# Recognition of a bacterial ABM domain by an antibody Fv

The target is a bacterial ABM domain-containing protein.

Target sequence: MSIGRVTVLEFQSPEDVDAAEAYYEKIRDQAFPTLELVLNIRTGPTSLMSIATYPSYDAAARNLPARQVFQKEVRARVTDTFYHEGDITYFFQNAVPVVEKERQP

Starting Fv, with heavy and light chains each numbered sequentially: VH: QVQLKQSDAELVKPGASVKISCKASGYKIENGQVHWVKQKPEQGLDWIGYIQAMEDDIKYNEKFKDKVTLTADKSSSTASMHLNSLTSEDSAVYFCKRSVLHSDYWGQGTTLTVSS VL: DILMTQSHKFMSTSVGDRVSITCKASQDILSNLAWYQQKPGRSPKVLIYSATNRATGVPDRFTGSGSGTDFTLTISNVQSEDLTDYFCQQKYNDPRTFGVGTKLELK

Here is the predicted structure of the unmutated complex.
């Protein structure tokens, strides 16, 4: 069962949130090869909550060096951090409308 | 129901070392930054530093970097602050704290008295 | 280090009044300021984060305002339990620094 990793970052300014997301997009595929899904939520002008999923706790733990590289890049812009990992016990993603889905297979 | 429980008050002699502990319940100690703050009577609060154990991220106020060592033990869910070479200027109440989604959780404080 | 100045160490008020506590930063900190309440013998409790946002469970009579260098905590309809100490803290640069506090007393 996949696990979820919740990251909350508080930034000095809204522009710093944009810069951090742009940097993440640049490095994501190389730095985090076991990433299954990531959702970012702007919980305030300077607040970012990120929910990422991985196949296992070990897969997420192996990304620590890459996370530290990311953290160094954004460190001067971040005023607080929170990290949490847990089992994913419920997941649902709604399908596209039947008309849209039938056009896709 | 996040709780931080700190170790008991300490009375120590100048020159000694002491460890103040902060045990977390209701969450894993390594999930957030654990901050340490010094408060002397009639004086303000001094930020000492933090440890974020999941990410091996430790930062010190330069004022305290030669006085303090911050550690965490994930298996016991306990953060610790080690103070060395104690003097009377180290007598204070020391707090551990952390934020969870913009709510702070503070330990009850540990009174350290350095007396000859 | 960023100096945080609370110009009044003591302020007198009455239950039911409106009072404003001020905090000035020695440089621009944008909105990176928190307000704390501390009762005697107790740990600090966060009231306001990011200058204007009320922490969870904090009554709406507490309002934070300001940005840049000048910040205000306003308490409307002061209650008896509000007669205690208030500190500001900047989280913009390390070392994070606190104001010396303002004690709110009964007139």
């Amino acid at each position: 069962m996949s696990i979820g990793r919740v990251t909350v970052l508080e930034f000095q300014s809204p522009e710093d949130v944009d810069a951090a997301e742009a940097y993440y997009e640049k490095i994501r595929d190389q730095a985090f090869p076991t990433l299954e899904l990531v959702l970012n939520i702007r919980t305030g002008p300077t607040s970012l909550m990120s929910i990422a999923t991985y196949p296992s706790y070990d897969a997420a733990a192996r990304n620590l060096p890459a996370r530290q590289v990311f953290q160094k890049e954004v460190r001067a812009r971040v005023t607080d951090t929170f990290y949490h990992e847990g089992d994913i016990t419920y997941f649902f993603q709604n399908a596209v409308p039947v008309v849209e889905k039938e056009r896709q297979p | 129901q996040v709780q931080l429980k700190q170790s008991d008050a300490e009375l120590v002699k100048p020159g000694a070392s002491v460890k103040i502990s902060c045990k977390a319940s209701g969450y894993k100690i390594e999930n957030g930054q654990v901050h340490w703050v010094k408060q002397k009577p009639e004086q303000g609060l001094d930020w000492i530093g933090y440890i974020q154990a999941m990410e091996d991220d430790i930062k010190y106020n330069e004022k305290f970097k030669d006085k303090v060592t911050l550690t965490a033990d994930k298996s016991s869910s306990t953060a610790s602050m080690h103070l060395n070479s104690l003097t009377s200027e180290d007598s204070a109440v020391y707090f551990c704290k952390r934020s969870v989604l913009h709510s702070d959780y503070w330990g009850q404080g540990t009174t350290l008295t350095v007396s000859s | 280090d960023i100096l945080m100045t609370q110009s009044h160490k003591f302020m007198s008020t009455s239950v039911g009044d409106r009072v404003s506590i001020t905090c000035k930063a020695s440089q621009d900190i944008l909105s990176n300021l928190a307000w704390y309440q501390q009762k005697p013998g107790r740990s600090p409790k966060v009231l306001i984060y990011s200058a204007t946002n009320r922490a969870t469970g904090v009554p709406d009579r507490f309002t934070g305002s300001g940005s840049g260098t000048d910040f205000t905590l306003t308490i409307s309809n002061v209650q008896s339990e509000d007669l205690t100490d208030y500190f500001c803290q900047q989280k913009y640069n390390d070392p994070r620094t606190f104001g010396v506090g303002t004690k709110l007393e009964l007139k």

None of these binders has been made or tested, and all structures and outcomes are computed predictions.

## Heavy-chain loops at the target's helix and strands

Step 1 combines heavy E55→L, light L30→Y and light N32→Y, and the variant is predicted to bind less strongly than the starting design. Heavy E55 forms salt bridges with target R5 and R67 and a hydrogen bond with Q71, none of which a leucine side chain can supply. Light N32 bonds to the backbone of target Q12, which light L30 only grazes. The variant cannot be placed reliably on the target, so lost charge pairing is just one possible cause. The start remains the working design.

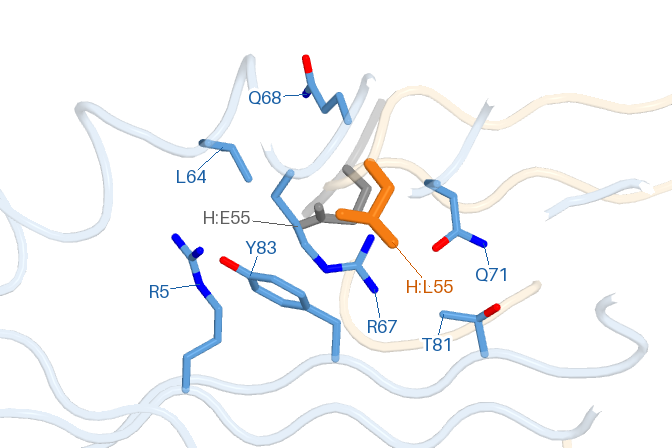
Heavy E55→L, with the old side chain in gray, the new in orange, and target residues including R5, R67 and Q71 in blue. The close-ups each come from a single predicted structure, whose polar contacts are dashed; the text follows the consensus of the predictions, so the two can differ.

Step 2 sets heavy H35→R, heavy E55→I and light R96→E against the working design: predicted binding is weaker. The acid facing target R5 and R67 is again removed. Light R96, which bonds to the backbone of target T79, reverses its charge, and a long arginine replaces heavy H35 at the fringe of target D80. No dependable model of the complex shows which edit matters.

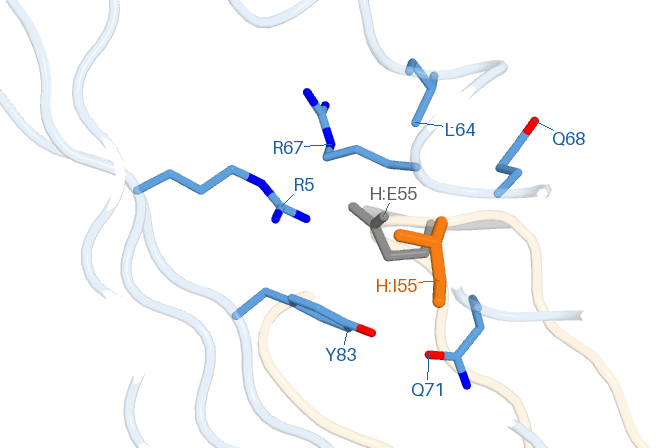
Heavy E55→I near target R5, R67, Q71 and Y83.

In step 3 the edits are heavy E55→D, R98→W, L101→Y and H102→S, and the expected hold on the target is neither tighter nor looser. The shorter acid keeps the salt bridge to target R67, loses the bonds that reached R5 and Q71, and gains one to Y83. Heavy W98 rests on target F82 as arginine did, and heavy Y101 meets target V8, while heavy S102 gives up target E10. Gains and losses may cancel, and the edits are not kept.

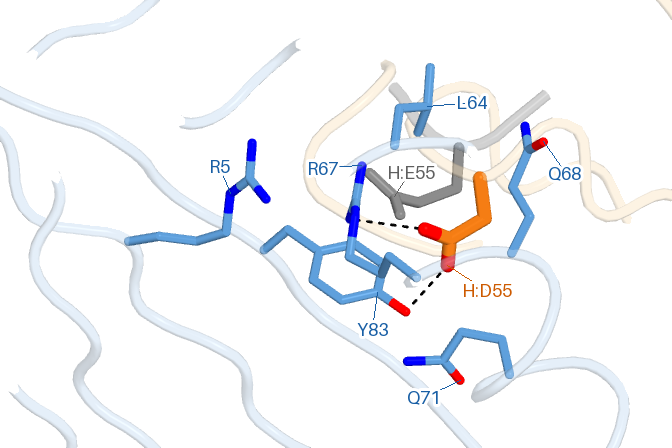
Heavy E55→D near target R5, R67, Q68 and Y83.

Step 4 makes the single edit heavy N31→E, which is predicted to strengthen binding. Glutamate preserves the backbone-to-backbone hydrogen bond with target Y83 and the bond to H84, and it also lies against F82, a contact that heavy R98 loses. The longer side chain plausibly covers this aromatic stretch of strand more fully. Heavy E31 enters the working design.

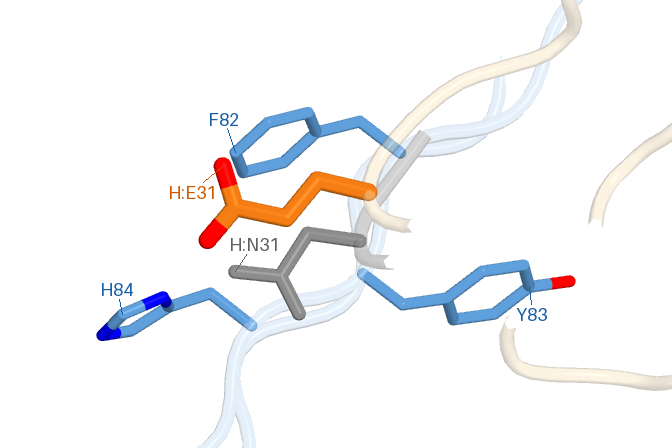
Heavy N31→E beside target F82, Y83 and H84.

Step 5 compares heavy D56→G, heavy D57→Y and light R96→P with the working design: predicted binding is far weaker. Heavy D56 only brushes target L64 and Q68, but heavy D57 pairs with target R75, and light R96 bonds to the backbone of target T79. Removing these charged groups may be costly, and glycine and proline may also reshape the loops. The variant's position on the target is too uncertain to tell.

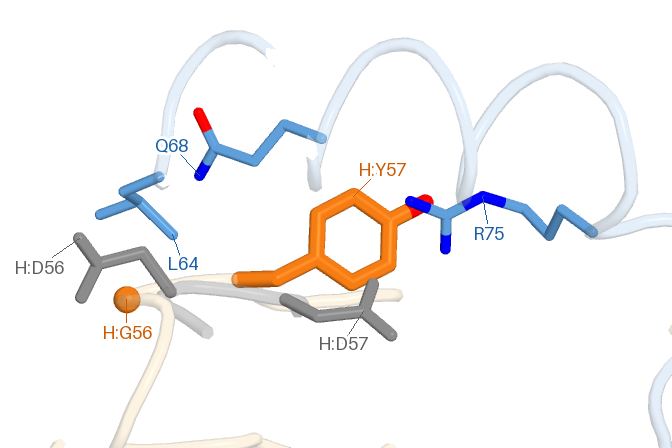
Heavy D57→Y and D56→G, laid onto the earlier design's pose, with target L64, Q68 and R75.

Step 6 brings heavy Q52→E, heavy M54→Y and light Y92→Q, and the modelled hold is much looser. Heavy E52 still touches target Y83, and heavy Y54 adds hydrogen bonds to target R5 and E85 and packing against L64 and R67. However, heavy E55 loses its bonds to target R5 and Q71, and light Q92 retains only a backbone bond to target Q12. New contacts at one position do not guarantee a better interface overall.

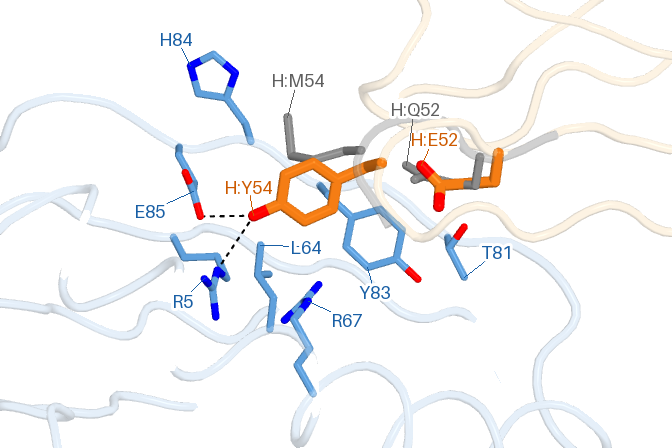
Heavy M54→Y and Q52→E with target R5, L64, R67, Y83 and E85.

The step 7 variant, with heavy Q33→H, heavy Q52→H and light R96→Q, is expected to bind far less strongly. The hydrogen bond from heavy position 33 moves from target T81 to D80, and packing by heavy position 52 shifts from target Y83 to T81. Light Q96 lets go of target T79, perhaps because glutamine is too short. Heavy E55 also loses bonds to target R5 and Q68, suggesting a wider disturbance that new contacts elsewhere do not repay.

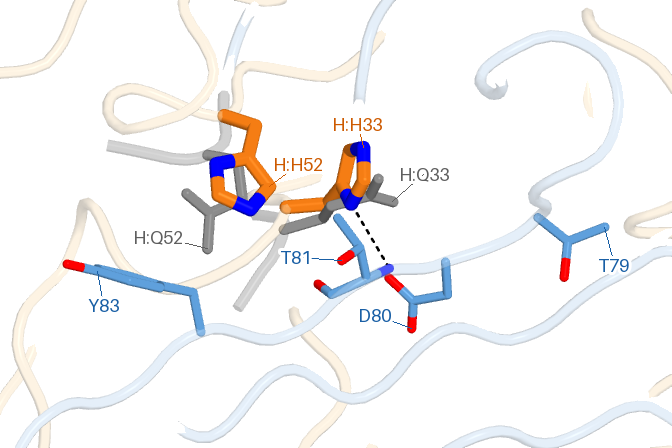
Heavy Q33→H and Q52→H with target T79, D80, T81 and Y83.

## Contacts with target Q12, R75 and H84

Step 8 weighs light Y92→F against the working design: computed binding is weaker. Either ring lies against target Q12, and the backbone hydrogen bond survives. The contacts do not explain why removing the hydroxyl costs anything.

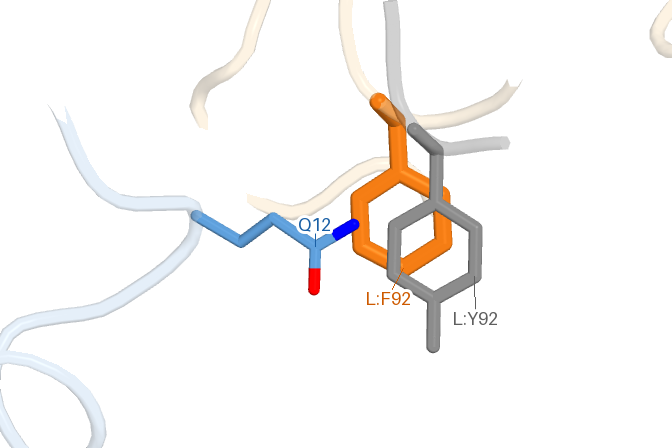
Light Y92→F beside target Q12.

In step 9 the edit is heavy D57→A, and the predicted effect is a looser hold. Alanine cannot form the salt bridge with target R75 and scarcely reaches it. Contacts from heavy E31, Q33 and Q52 to target F82, T81 and Y83 also disappear. Since this edit stands alone, it suggests that the charge pair helps seat the neighboring heavy-chain residues too.

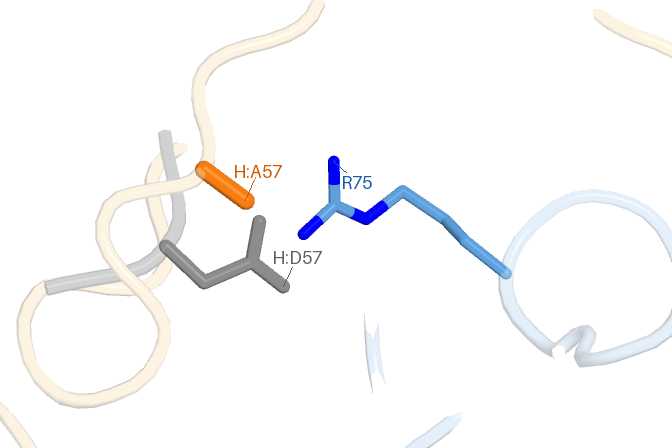
Heavy D57→A beside target R75.

Step 10 combines heavy E31→I, light N32→T and light Y92→H, giving a variant that is predicted to bind much less strongly. All the replaced residues are engaged, heavy E31 along target F82 to H84 and the light pair at target Q12. Isoleucine has no side-chain group to bond with target H84, but without a trustworthy bound structure the loss cannot be assigned.

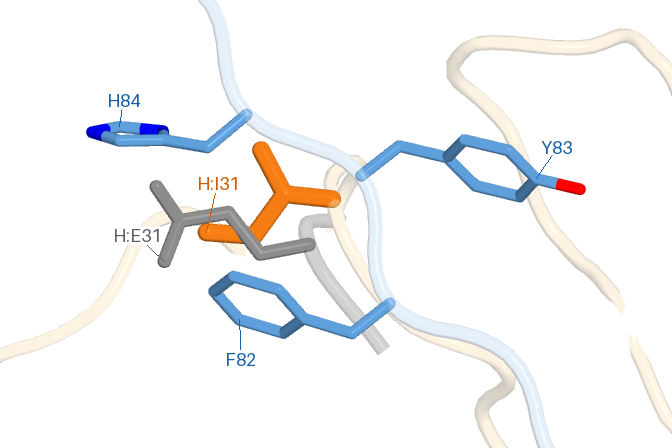
Heavy E31→I beside target F82, Y83 and H84.

## Around target L64, T79 and Y83

Step 11 sets heavy Q33→R, D56→Y and L101→W, with light N32→H, against the working design: predicted binding is stronger. Heavy R33 keeps the contacts with target D80 and T81 and reaches the backbone of T79. Heavy Y56 settles against target L64, and heavy W101 extends from target V8 to M49. Light H32 bonds to the backbone of target F11 as well as Q12. Nearby, light L30 and N93 engage target S13 and Q12, although heavy H102 releases target E10.

Aromatic rings plausibly suit the nonpolar patches, while hydrogen-bonding side chains suit exposed backbone. No edit can be credited alone, and all four are carried forward.

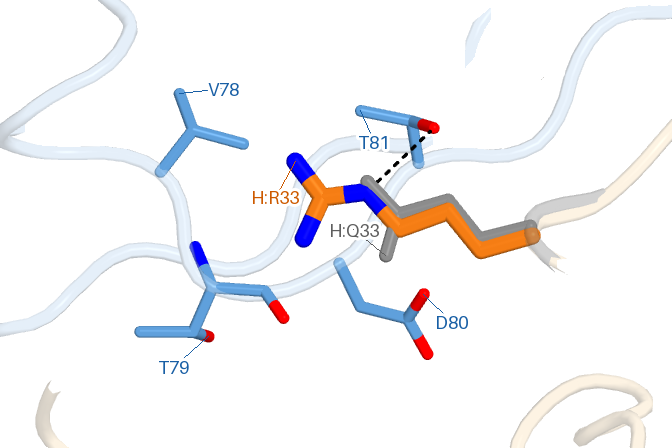
Heavy Q33→R with target V78, T79, D80 and T81.

Step 12 brings heavy Y56→R, D57→Q and R98→V, with light K91→H, and the expected hold is looser. Heavy R56 trades packing against target L64 for a hydrogen bond to Q68. Heavy Q57 still bonds to target R75 but offers no opposite charge, and heavy E55 exchanges its salt bridge with target R67 for hydrogen bonds to T81 and Y83. The other edited positions make little contact before or after, so lost charge pairing is a reasonable suspect.

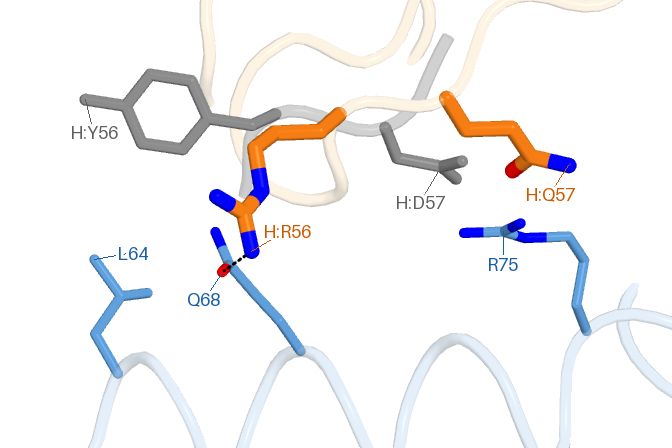
Heavy Y56→R and D57→Q with target L64, Q68 and R75.

The heavy M54→D variant of step 13 is predicted to bind more strongly. Methionine only leans on target Y83, whereas aspartate also hydrogen-bonds to it and gains a backbone bond to target Q68. Heavy Y27 now meets target F82 and H84, heavy W101 shifts from target M49 to V6, and the positive charge of heavy K59 no longer crowds target R75. The benefit may come partly from this resettling. Heavy D54 joins the working design.

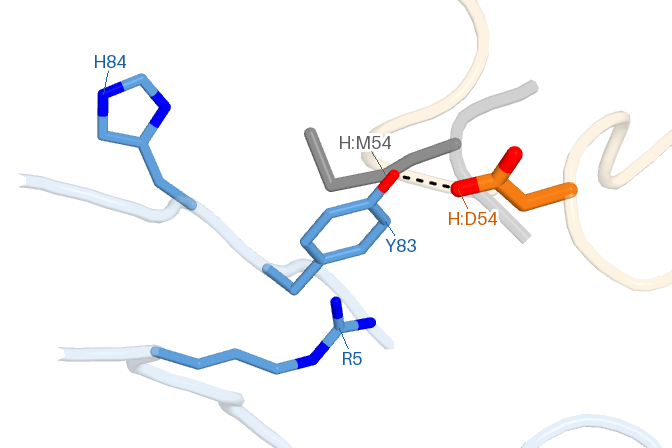
Heavy M54→D with target R5, Y83 and H84.

Step 14 compares heavy R33→M, heavy S99→T, light H32→N and light N93→S with the working design: modelled binding is far weaker. Heavy M33 touches target R75 and D80 but cannot replace arginine's bond to the T79 backbone. Light N32 keeps target Q12 while losing E10, F11 and T46, and light S93 falls out of contact. A new bond from heavy T99 to target D80 apparently does not make up for these losses.

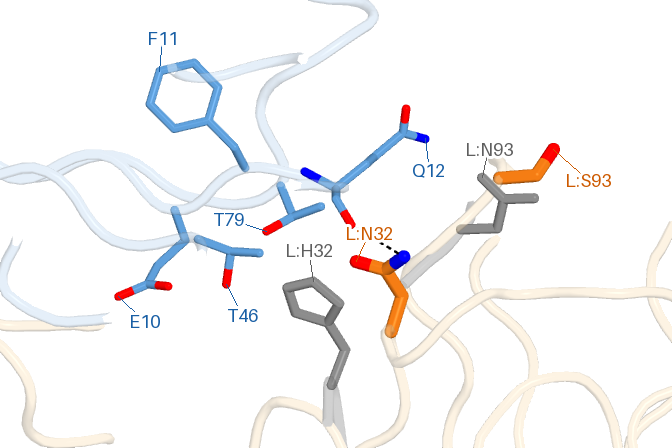
Light H32→N and N93→S with target E10, F11, Q12 and T46.

## CDR-L3, CDR-H3 and their neighbors

In step 15 the edit is again light Y92→F, and the predicted hold is neither tighter nor looser. As before, the packing and backbone bond at target Q12 persist. The contrast with step 8 suggests that the hydroxyl's value depends on the rest of the binder. Tyrosine stays.

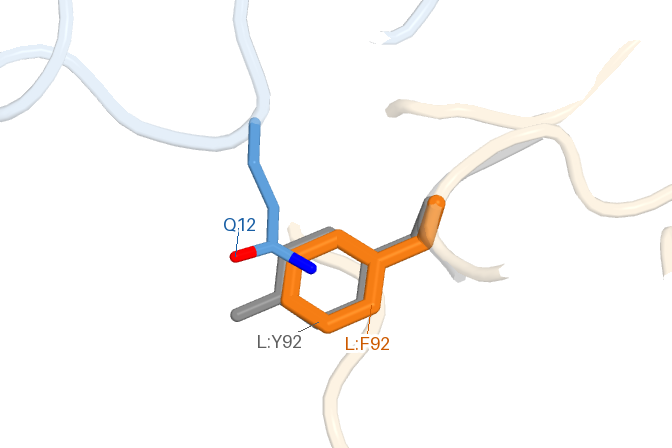
Light Y92→F next to target Q12.

The heavy R98→N variant of step 16 is expected to bind about as strongly as the working design. Arginine only skims target F82, and asparagine makes no lasting contact. Light R96 gains a salt bridge with target D80 while heavy Y27 loses target H84. Heavy position 98 appears to contribute little here, and the edit is set aside.

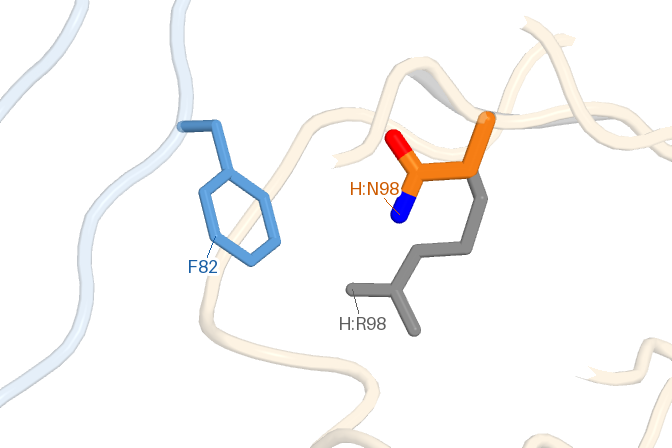
Heavy R98→N near target F82.

Step 17 weighs heavy E30→S, heavy R98→F, light K91→F and light Y92→F against the working design: predicted binding is far weaker. The first three positions lie at the margins of target Y83, F82 and T79, and the last edit is neutral by itself in step 15. No reliable complex emerges, and the old contacts do not explain so large a loss. Replacing several charged residues at once may alter the loops themselves.

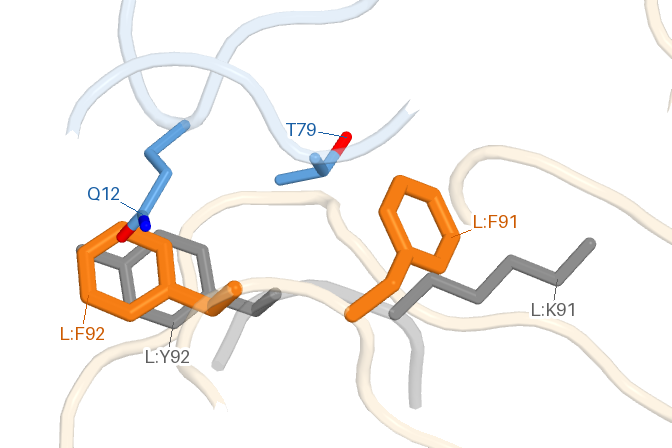
Light Y92→F and K91→F with target Q12 and T79.

Step 18 brings heavy D54→Y, S99→T and D104→E, and the computed hold is tighter. Heavy Y54 gives up aspartate's hydrogen bonds but bonds to target R5 and spreads across L64, R67 and Y83. Heavy T99 bonds to target D80, which serine hardly reached, and heavy position 104 stays clear of the target. Heavy Y54 and T99 also appear in the poor variants of steps 6 and 14, respectively, so their value probably depends on the residues that accompany them. All three edits are kept.

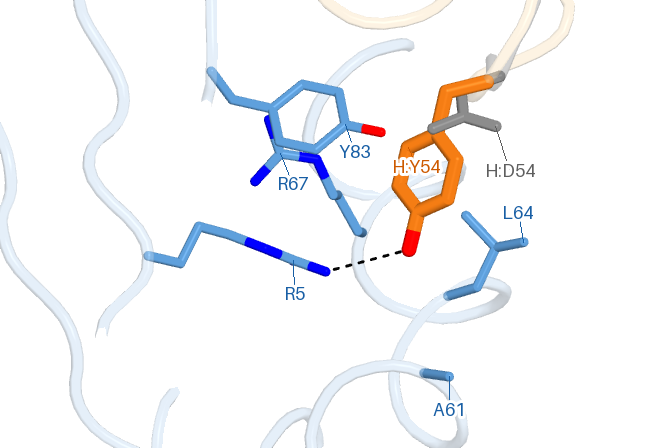
Heavy D54→Y with target R5, A61, L64, R67 and Y83.

## The interface as a whole

The best design is that of step 18, predicted to bind far more strongly than the start. It carries heavy N31→E, Q33→R, M54→Y, D56→Y, S99→T, L101→W and D104→E, together with light N32→H.

Its sequence is: VH: QVQLKQSDAELVKPGASVKISCKASGYKIEEGRVHWVKQKPEQGLDWIGYIQAYEYDIKYNEKFKDKVTLTADKSSSTASMHLNSLTSEDSAVYFCKRTVWHSEYWGQGTTLTVSS VL: DILMTQSHKFMSTSVGDRVSITCKASQDILSHLAWYQQKPGRSPKVLIYSATNRATGVPDRFTGSGSGTDFTLTISNVQSEDLTDYFCQQKYNDPRTFGVGTKLELK

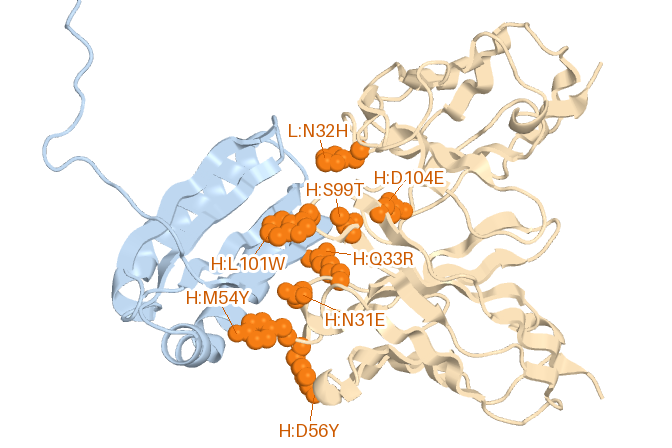
The final complex, with the target pale blue, the binder pale orange and side chains that differ from the start as orange spheres.

The predictions favor acids opposite the arginines of the target's helix: heavy D57 at target R75, supported by a single edit, and heavy E55 at target R67, supported by grouped edits. Along the target strand from T79 to H84, they favor hydrogen bonding, with glutamate at heavy 31, arginine at heavy 33 and light 96, and possibly threonine at heavy 99.

Large rings appear to suit the nonpolar surfaces, with heavy W101 over target V6, V8, F82 and H84. Heavy 54 seems best served by a side chain that both packs against target Y83 and forms hydrogen bonds, either aspartate or, in a suitable setting, tyrosine. Around target Q12, the favored light-chain set is H32, N93 and Y92, with phenylalanine at light 92 at best an equal substitute.

The predictions argue against neutralizing the acids at heavy 55 and 57, replacing the arginines that reach the backbone of target T79, or thinning the contacts at target Q12. They also advise caution in changing several marginal residues together. Because most edits come in groups, these preferences are firmer for the combinations than for any one member.